The target is a polymer-forming cytoskeletal protein from Alphaproteobacteria.

Target sequence: MSEITYISKEVSVEGVLEADDLKVVVAGSFSGNINANEVILEEGSRFDGEVDARIIVIEGELKGKVKSYQLKVSETARVDGELQTNSIEVASGAEIAGSISRVS

Starting minibinder sequence: NRPPLRLPLRAMDENGDVMTISLEEEDDEVKGIIEAEEGVSLSLVAEMMMPAKNVARSRGFDVVDFIYENGLDEEESEEAFEEYEEAAEELQ

Predicted complex (target, then binder):
Amino acid sequence: MSEITYISKEVSVEGVLEADDLKVVVAGSFSGNINANEVILEEGSRFDGEVDARIIVIEGELKGKVKSYQLKVSETARVDGELQTNSIEVASGAEIAGSISRVS
Amino acid sequence: NRPPLRLPLRAMDENGDVMTISLEEEDDEVKGIIEAEEGVSLSLVAEMMMPAKNVARSRGFDVVDFIYENGLDEEESEEAFEEYEEAAEELQ
């Protein structure tokens, strides 16, 4: 299956990844912009920038902006920035600094 | 009326060695352009070929070739491509 983009734990990537219909899984580090259908920031990952996807799951560190339809912030997540989503689930233990707003 | 292809990506392995992968569109063909520092692992190059092909396919293109401009010789480029193909098959 070549529809999943996986950035492994030992890897740091910088740039713009526009993968409209695809799933992007970040185990390592990404700086820049991601536009996809589904993005998972795995535990231990670091993301700095903007992520725009229909479904976003945050288990790692995020600094910047999130735009989604559905957002899940896991207990291991550490978020510093702006979260814009239609629905959000925040697990006990998650840390969020910044703002959360609803997409109209 | 397709949106432009959105690359390049700059990637760094655990040793701090850097590569860049980008897409060049000409007519109806898309080629991957790889620039890699000496010492970049072939597994990183192979890993980065996957997002390039996926981005191109999301816009209706198949990547027909990968061109190295720096750091990889022809043998190393073939090894990276073979590693990518093996990884892609294992994901199916």
């Amino acid at each position: 299956m070549s529809e999943i983009t996986y950035i492994s734990k030992e890897v740091s990537v910088e740039g713009v990844l526009e993968a409209d219909d695809l799933k992007v899984v970040v185990a390592g580090s990404f700086s820049g912009n991601i536009n996809a259908n589904e993005v998972i920031l795995e535990e231990g990952s670091r993301f700095d920038g903007e992520v725009d996807a229909r479904i976003i799951v945050i288990e790692g560190e995020l600094k910047g902006k999130v735009k989604s339809y559905q957002l899940k912030v896991s207990e291991t997540a550490r978020v510093d920035g702006e979260l814009q989503t239609n629905s959000i689930e925040v697990a006990s233990g998650a840390e969020i600094a910044g703002s959360i707003s609803r997409v109209s | 009326n397709r949106p432009p292809l959105r690359l390049p990506l700059r990637a760094m392995d655990e040793n701090g060695d850097v590569m860049t992968i980008s897409l060049e569109e000409e007519d109806d063909e898309v080629k991957g352009i790889i620039e890699a520092e000496e010492g970049v692992s072939l597994s990183l190059v192979a890993e980065m070929m996957m997002p390039a092909k996926n981005v191109a396919r999301s816009r209706g293109f198949d990547v027909v070739d990968f061109i190295y401009e720096n750091g990889l010789d022809e043998e190393e480029s073939e090894e990276a491509f073979e590693e990518y193909e093996e990884a892609a098959e294992e994901l199916q």

All structures here are computed, and every statement about binding is a prediction drawn from a modeled interface rather than a measurement.

## Design 1: P51V

P51 sits in helix 1 of the starting binder, which cannot be placed reliably on the target. With valine there, the design is expected to be a far stronger binder, and it becomes the working design. V51 rests against target T5. Proline lacks the amide hydrogen a helix needs, so valine probably steadies the helix while adding a small nonpolar contact.

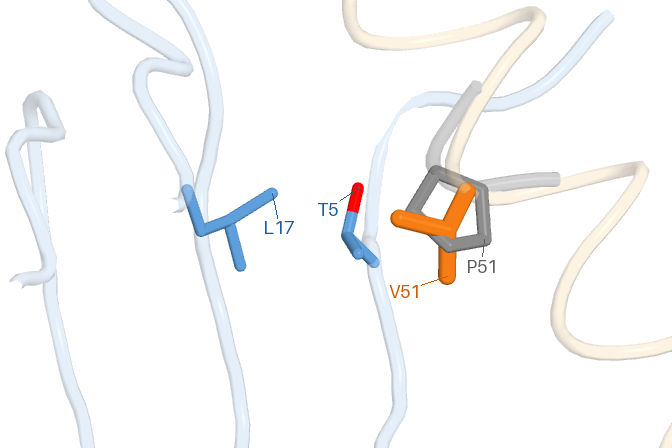
P51V near target T5 and L17, with the old side chain in gray, the new one in orange and target residues in blue. Dashes in these pictures mark polar contacts in a single prediction; only those that persist from model to model count as bonds in the text.

## Design 2: R10K

Binder R10, in strand 1, shares a backbone hydrogen bond with target E14. Lysine leaves predicted binding about the same, so R10 stays. The bond persists, as suits a main-chain contact that needs no particular side chain.

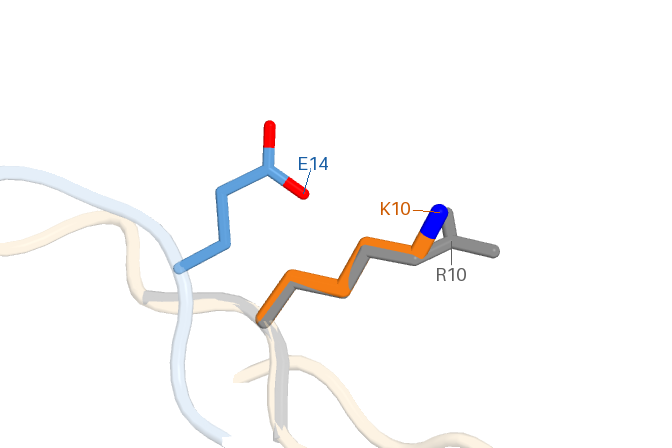
R10K beside target E14.

## Design 3: R59A

Alanine replaces R59, a helix 1 residue that forms a salt bridge with target E18. The result is expected to bind about equally well and is not kept. A59 makes no lasting contact, but binder N54, R57 and S58 pick up target L22, E3 and A19, respectively. Either the bridge contributes little or these contacts compensate.

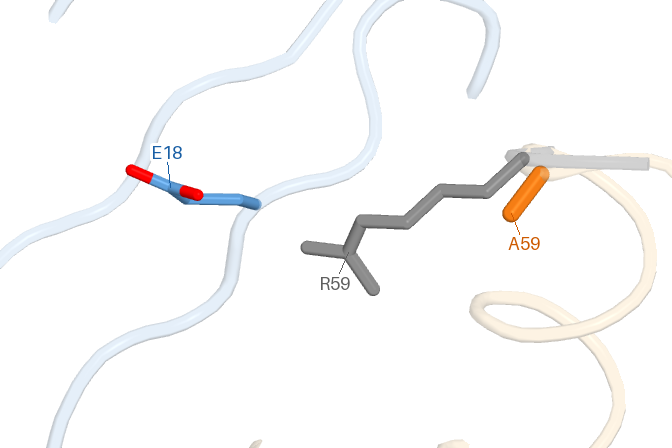
R59A beside target E18.

## Design 4: S22N

Binder S22, in strand 2, has no persistent partner on the target. Asparagine is expected to make a stronger binder and joins the working design. N22 has no partner either, but binder P8 now lies against target V16 and shares a backbone hydrogen bond with it, while binder R57 meets target M1. The benefit looks indirect, perhaps a shift in how the binder's strands sit.

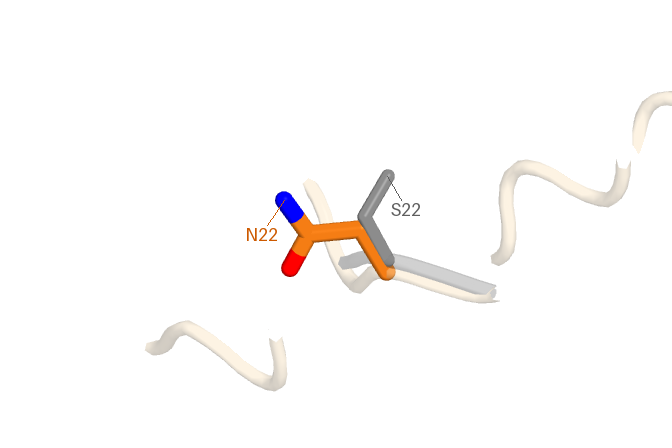
S22N, with no target residue near enough to draw.

## Design 5: V55P and R59F

Both substitutions fall in helix 1, where V55 grazes target L17, E18, A19 and L22, and R59 pairs with target E18. A far weaker binder is expected, and the pair is dropped. The model no longer finds a dependable binding arrangement. Proline within the helix is the natural suspect, though its effect cannot be separated from the phenylalanine's.

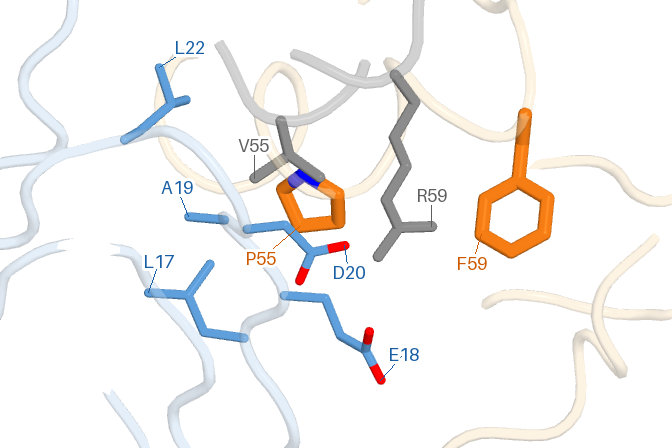
V55P and R59F with target L17, E18, A19, D20 and L22.

## Design 6: E25I

Isoleucine replaces E25, a strand 2 residue with no lasting target contact. This design is expected to be a far weaker binder, so E25 remains. I25 also stays off the target. Elsewhere, binder R57 trades target M1 for a salt bridge with target E3, and hydrogen bonds to the backbone of target Y6 and E10 appear. These contacts do not explain the loss; the cause may lie in the binder's own fold.

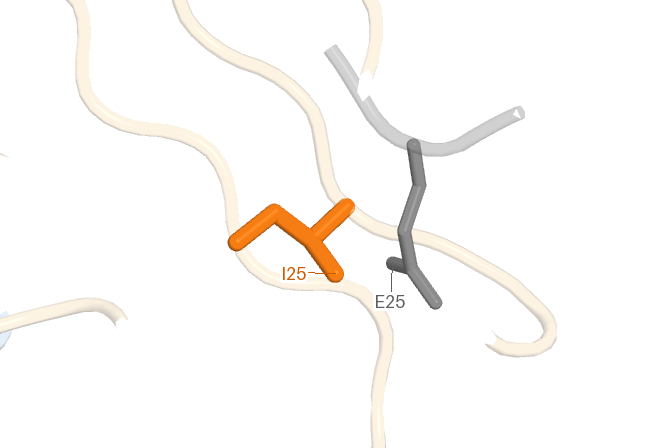
E25I, with no target residue within drawing range.

## Design 7: L44V and V55A

Two helix 1 side chains shrink: L44, which leans on target V11, and V55, which skims target L17, E18, A19 and L22. The expectation is a weaker binder, and neither is retained. V44 still meets target V11 and A55 keeps most of the light contacts, but binder P8 lets go of target V16 and binder L9 of target F30. Smaller side chains may reseat the helix at the neighboring strand's expense.

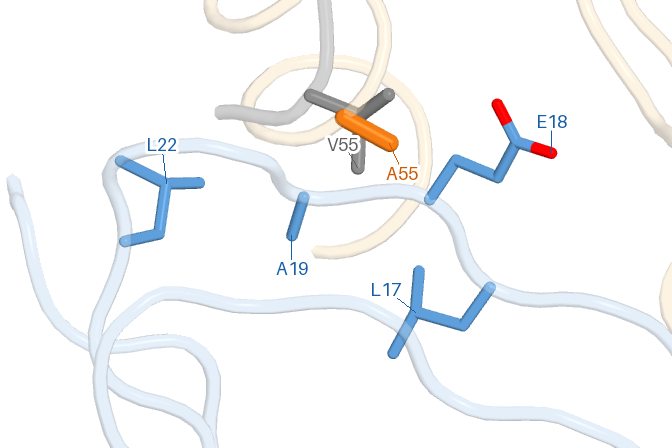
V55A with target L17, E18, A19 and L22.

## Design 8: E47Q

Binder E47, in helix 1, hydrogen bonds to both the backbone and side chain of target S8. With glutamine, predicted binding is essentially unchanged, and the working design keeps E47. Q47 makes both bonds too, suggesting that hydrogen bonding matters more here than charge.

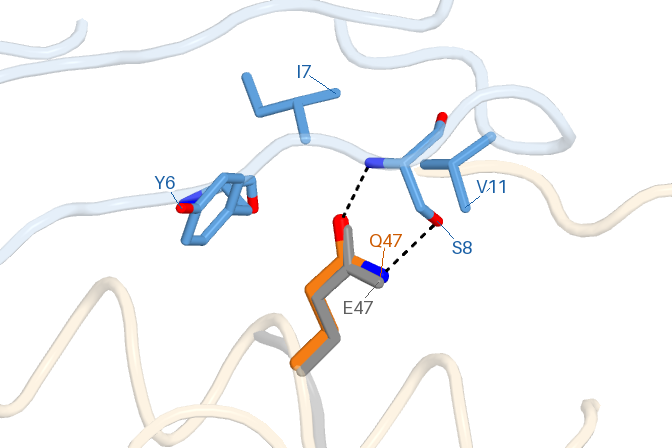
E47Q with target Y6, I7, S8 and V11.

## Design 9: V51W and R59K

In helix 1, tryptophan replaces the valine against target T5, and lysine replaces the arginine paired with target E18. This combination is expected to be a far weaker binder and is discarded. No trustworthy placement on the target emerges. Since lysine keeps the charge and alanine is tolerated at binder position 59, crowding by tryptophan is the likelier cause, although it is not tested alone.

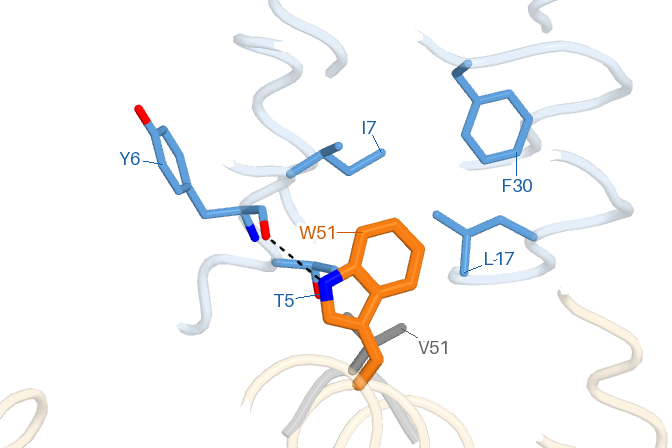
V51W with target T5, Y6, I7, L17 and F30.

## Design 10: L44I and E47A

These helix 1 substitutions alter L44, which contacts target V11, and E47, which hydrogen bonds to target S8. Together they are expected to give a weaker binder, so the working design stands. I44 touches target E10 and V11, whereas A47 only brushes V11, and binder P8 loses its packing against target V16. New contacts with target I4 and Y6 evidently do not compensate. Losing the bonds to target S8 is a plausible cause, but isoleucine may contribute.

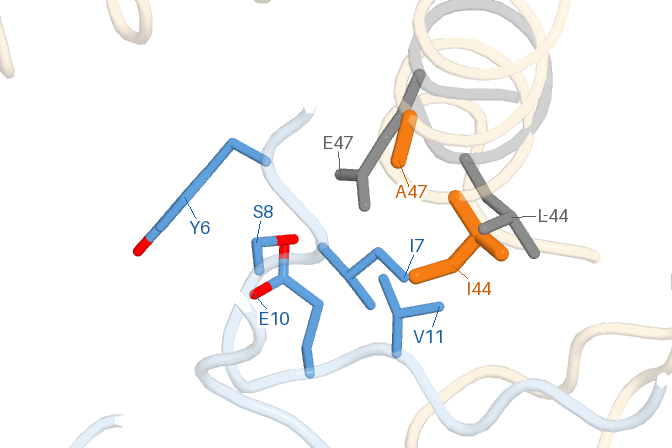
E47A and L44I with target Y6, I7, S8, E10 and V11.

## Design 11: L7D and N54Y

Binder loop residue L7 lies against target L17, and N54 in helix 1 hydrogen bonds to target T5. With aspartate and tyrosine in their places, a weaker binder is expected, and both are set aside. Y54 rests on target I4, D7 has no stable contact, and binder P8 and L9 both lose target V16. A charge is poorly suited to this nonpolar patch and may loosen the loop, though the missing bond to target T5 could also matter.

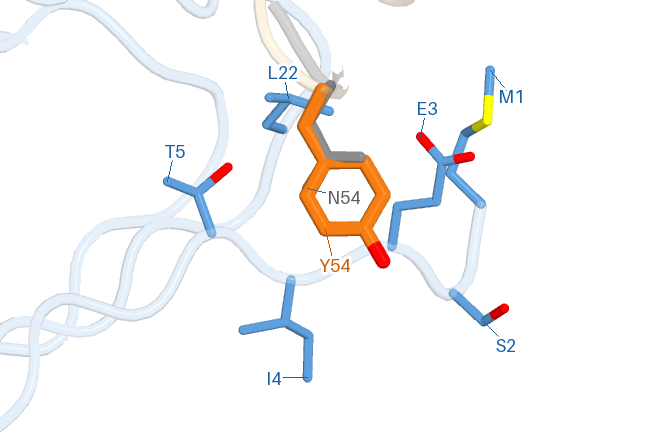
N54Y with target M1, S2, E3, I4, T5 and L22.

## Design 12: R59E

This substitution reverses the charge of binder R59, the helix 1 partner of target E18. It is expected to produce a far weaker binder and is not adopted. E59 sits close to the likewise negative target D20, and binder L7 and P8 lose their hold on target L17 and V16. Because alanine here costs little, repulsion probably matters more than the lost salt bridge.

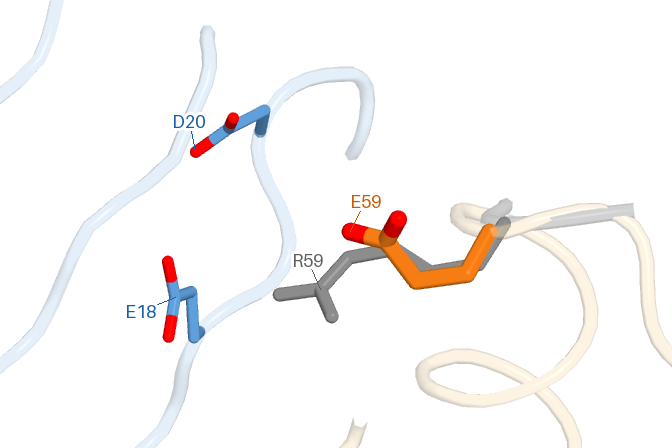
R59E with target E18 and D20.

## Design 13: L5I and S77A

Neither binder L5, in a loop, nor S77, in helix 2, keeps up any contact with the target. Isoleucine and alanine at these sites are expected to yield a stronger binder, and both enter the working design. The new residues also stay off the target, so contacts do not explain the gain. Alanine favors helices and may stabilize the fold, but neither substitution can be credited alone.

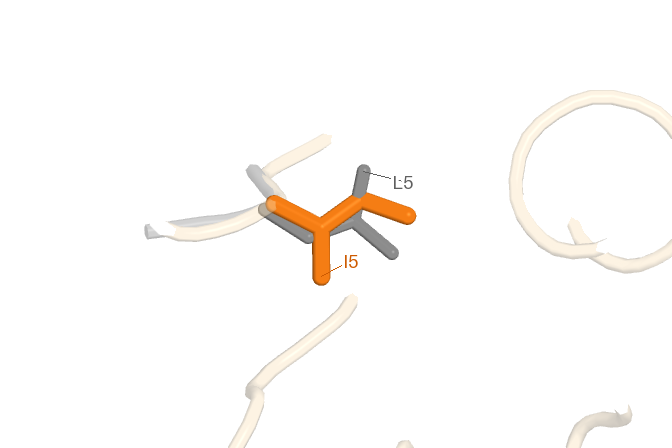
L5I, with no target residue close enough to show.

## Design 14: L7I and R57Y

Binder L7 rests on target L17 from its loop, while R57 in helix 1 rests on target M1. Changing them to isoleucine and tyrosine is expected to make a far weaker binder, so neither carries forward. Y57 still meets target M1, but I7 shifts to target E18, and binder P8 no longer nestles against target V16. Binder R59 gains a salt bridge with target E18, without rescuing the design. Isoleucine's branching near the backbone may displace the loop, though tyrosine could share the blame.

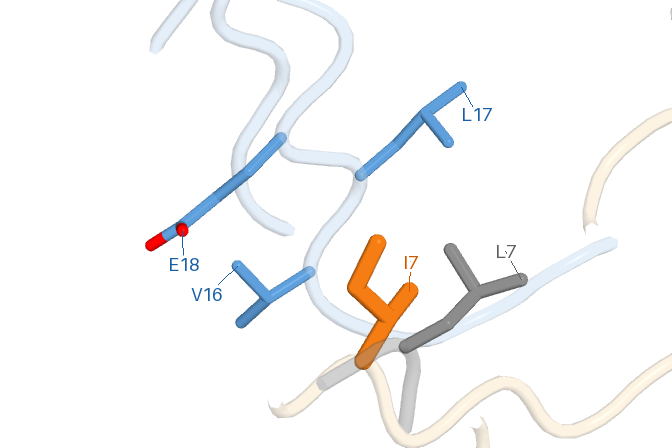
L7I with target V16, L17 and E18.

## Design 15: L7M

Here the only substitution is methionine for the loop leucine that contacts target L17. The design is expected to be a weaker binder, and L7 stays. M7 reaches the same residue, so the contacts alone give no explanation. Methionine is more flexible and may fit less snugly.

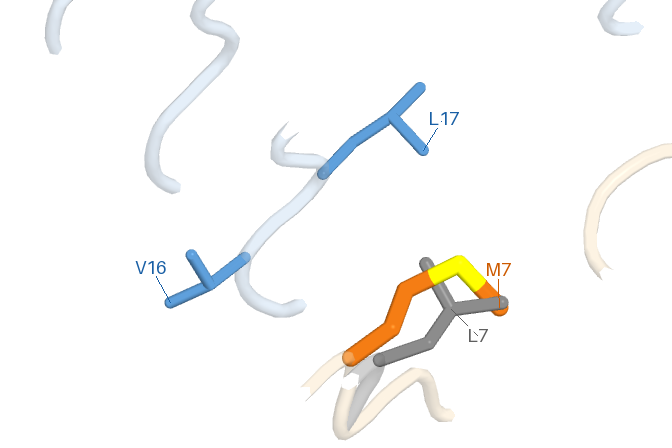
L7M with target V16 and L17.

## Design 16: A11H and S58L

Larger side chains replace binder A11, which lightly touches target S12 and V13 from strand 1, and S58, which sits against target L22 from helix 1. The prediction is a far weaker binder, and the working design is unchanged. The variant cannot be positioned with confidence. Either site may lack room for the added bulk.

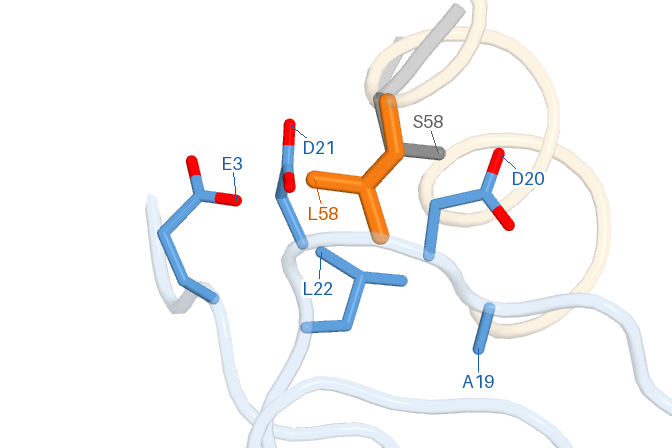
S58L, with the variant laid onto the earlier design's pose, near target E3, A19, D20, D21 and L22.

## Design 17: N1S and E14K

Binder N1 has no regular target contact, while binder E14, in a loop, presses against target E10, bringing two negative charges together. With serine and lysine, the design is expected to be a stronger binder and becomes the working design. S1 stays free, but K14 lies against target E10 and forms both a salt bridge and a backbone hydrogen bond with it. Binder E47 loses a contact with target I7. Turning repulsion into attraction is the likeliest source of the gain, although E14K is not tested by itself.

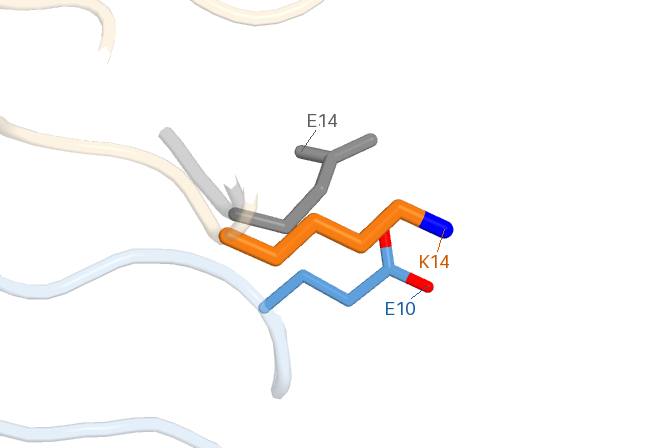
E14K beside target E10.

## Design 18: V51I

Isoleucine adds one carbon to binder V51, the helix 1 residue against target T5. Neither a stronger nor a weaker binder is expected, so valine stays. I51 keeps the contact, suggesting that the site accepts a little more bulk without profiting from it.

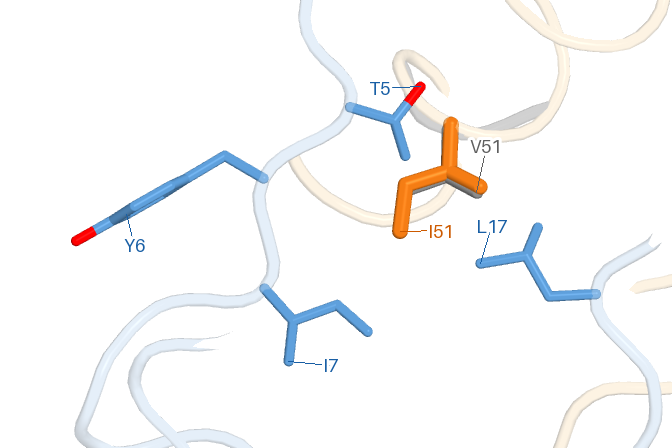
V51I with target T5, Y6, I7 and L17.

## What the target wants

The best design overall is design 17, which carries P51V, S22N, L5I, S77A, N1S and E14K. It is expected to be a far stronger binder than the start, and its interface is modeled with confidence.

Final sequence: SRPPIRLPLRAMDKNGDVMTINLEEEDDEVKGIIEAEEGVSLSLVAEMMMVAKNVARSRGFDVVDFIYENGLDEEEAEEAFEEYEEAAEELQ

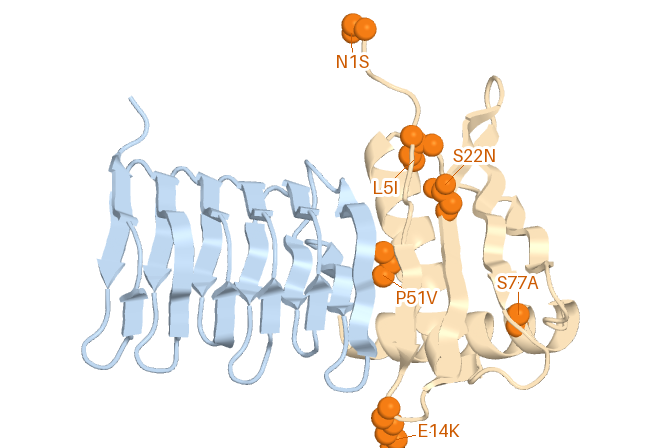
The final complex, with the target in pale blue, the binder in pale orange and side chains that differ from the start as orange spheres.

The predictions favor a binder that pairs its backbone along a target strand. Binder P8, R10, M12 and K14 hydrogen bond to target V16, E14, S12 and E10, respectively. Nonpolar side chains support this pairing: binder L9 covers target V13, G15, V16 and F30, and binder L7 meets target L17, with leucine faring best of the residues tried at position 7. Positive charges at either end, binder R6 and K14, complement target E18 and E10, while binder position 10 accepts arginine or lysine.

Helix 1 supplies the rest. The models favor nonpolar L44 and M48 against target V11 and V13, a hydrogen-bonding glutamate or glutamine at position 47 for target S8, and valine or isoleucine at position 51 against target T5. Polar N54 also bonds to target T5, and the small S58 fits against target L22.

The predictions disfavor negative charge near target D20 and probably near target E10. With less certainty, because much of the evidence comes from paired substitutions, they also disfavor proline at binder position 51 or 55, large side chains at 11, 51 or 58, and loss of the hydrogen bonds at 47. Positions without steady target contacts matter too: asparagine is favored over serine at binder position 22, and glutamate strongly over isoleucine at 25.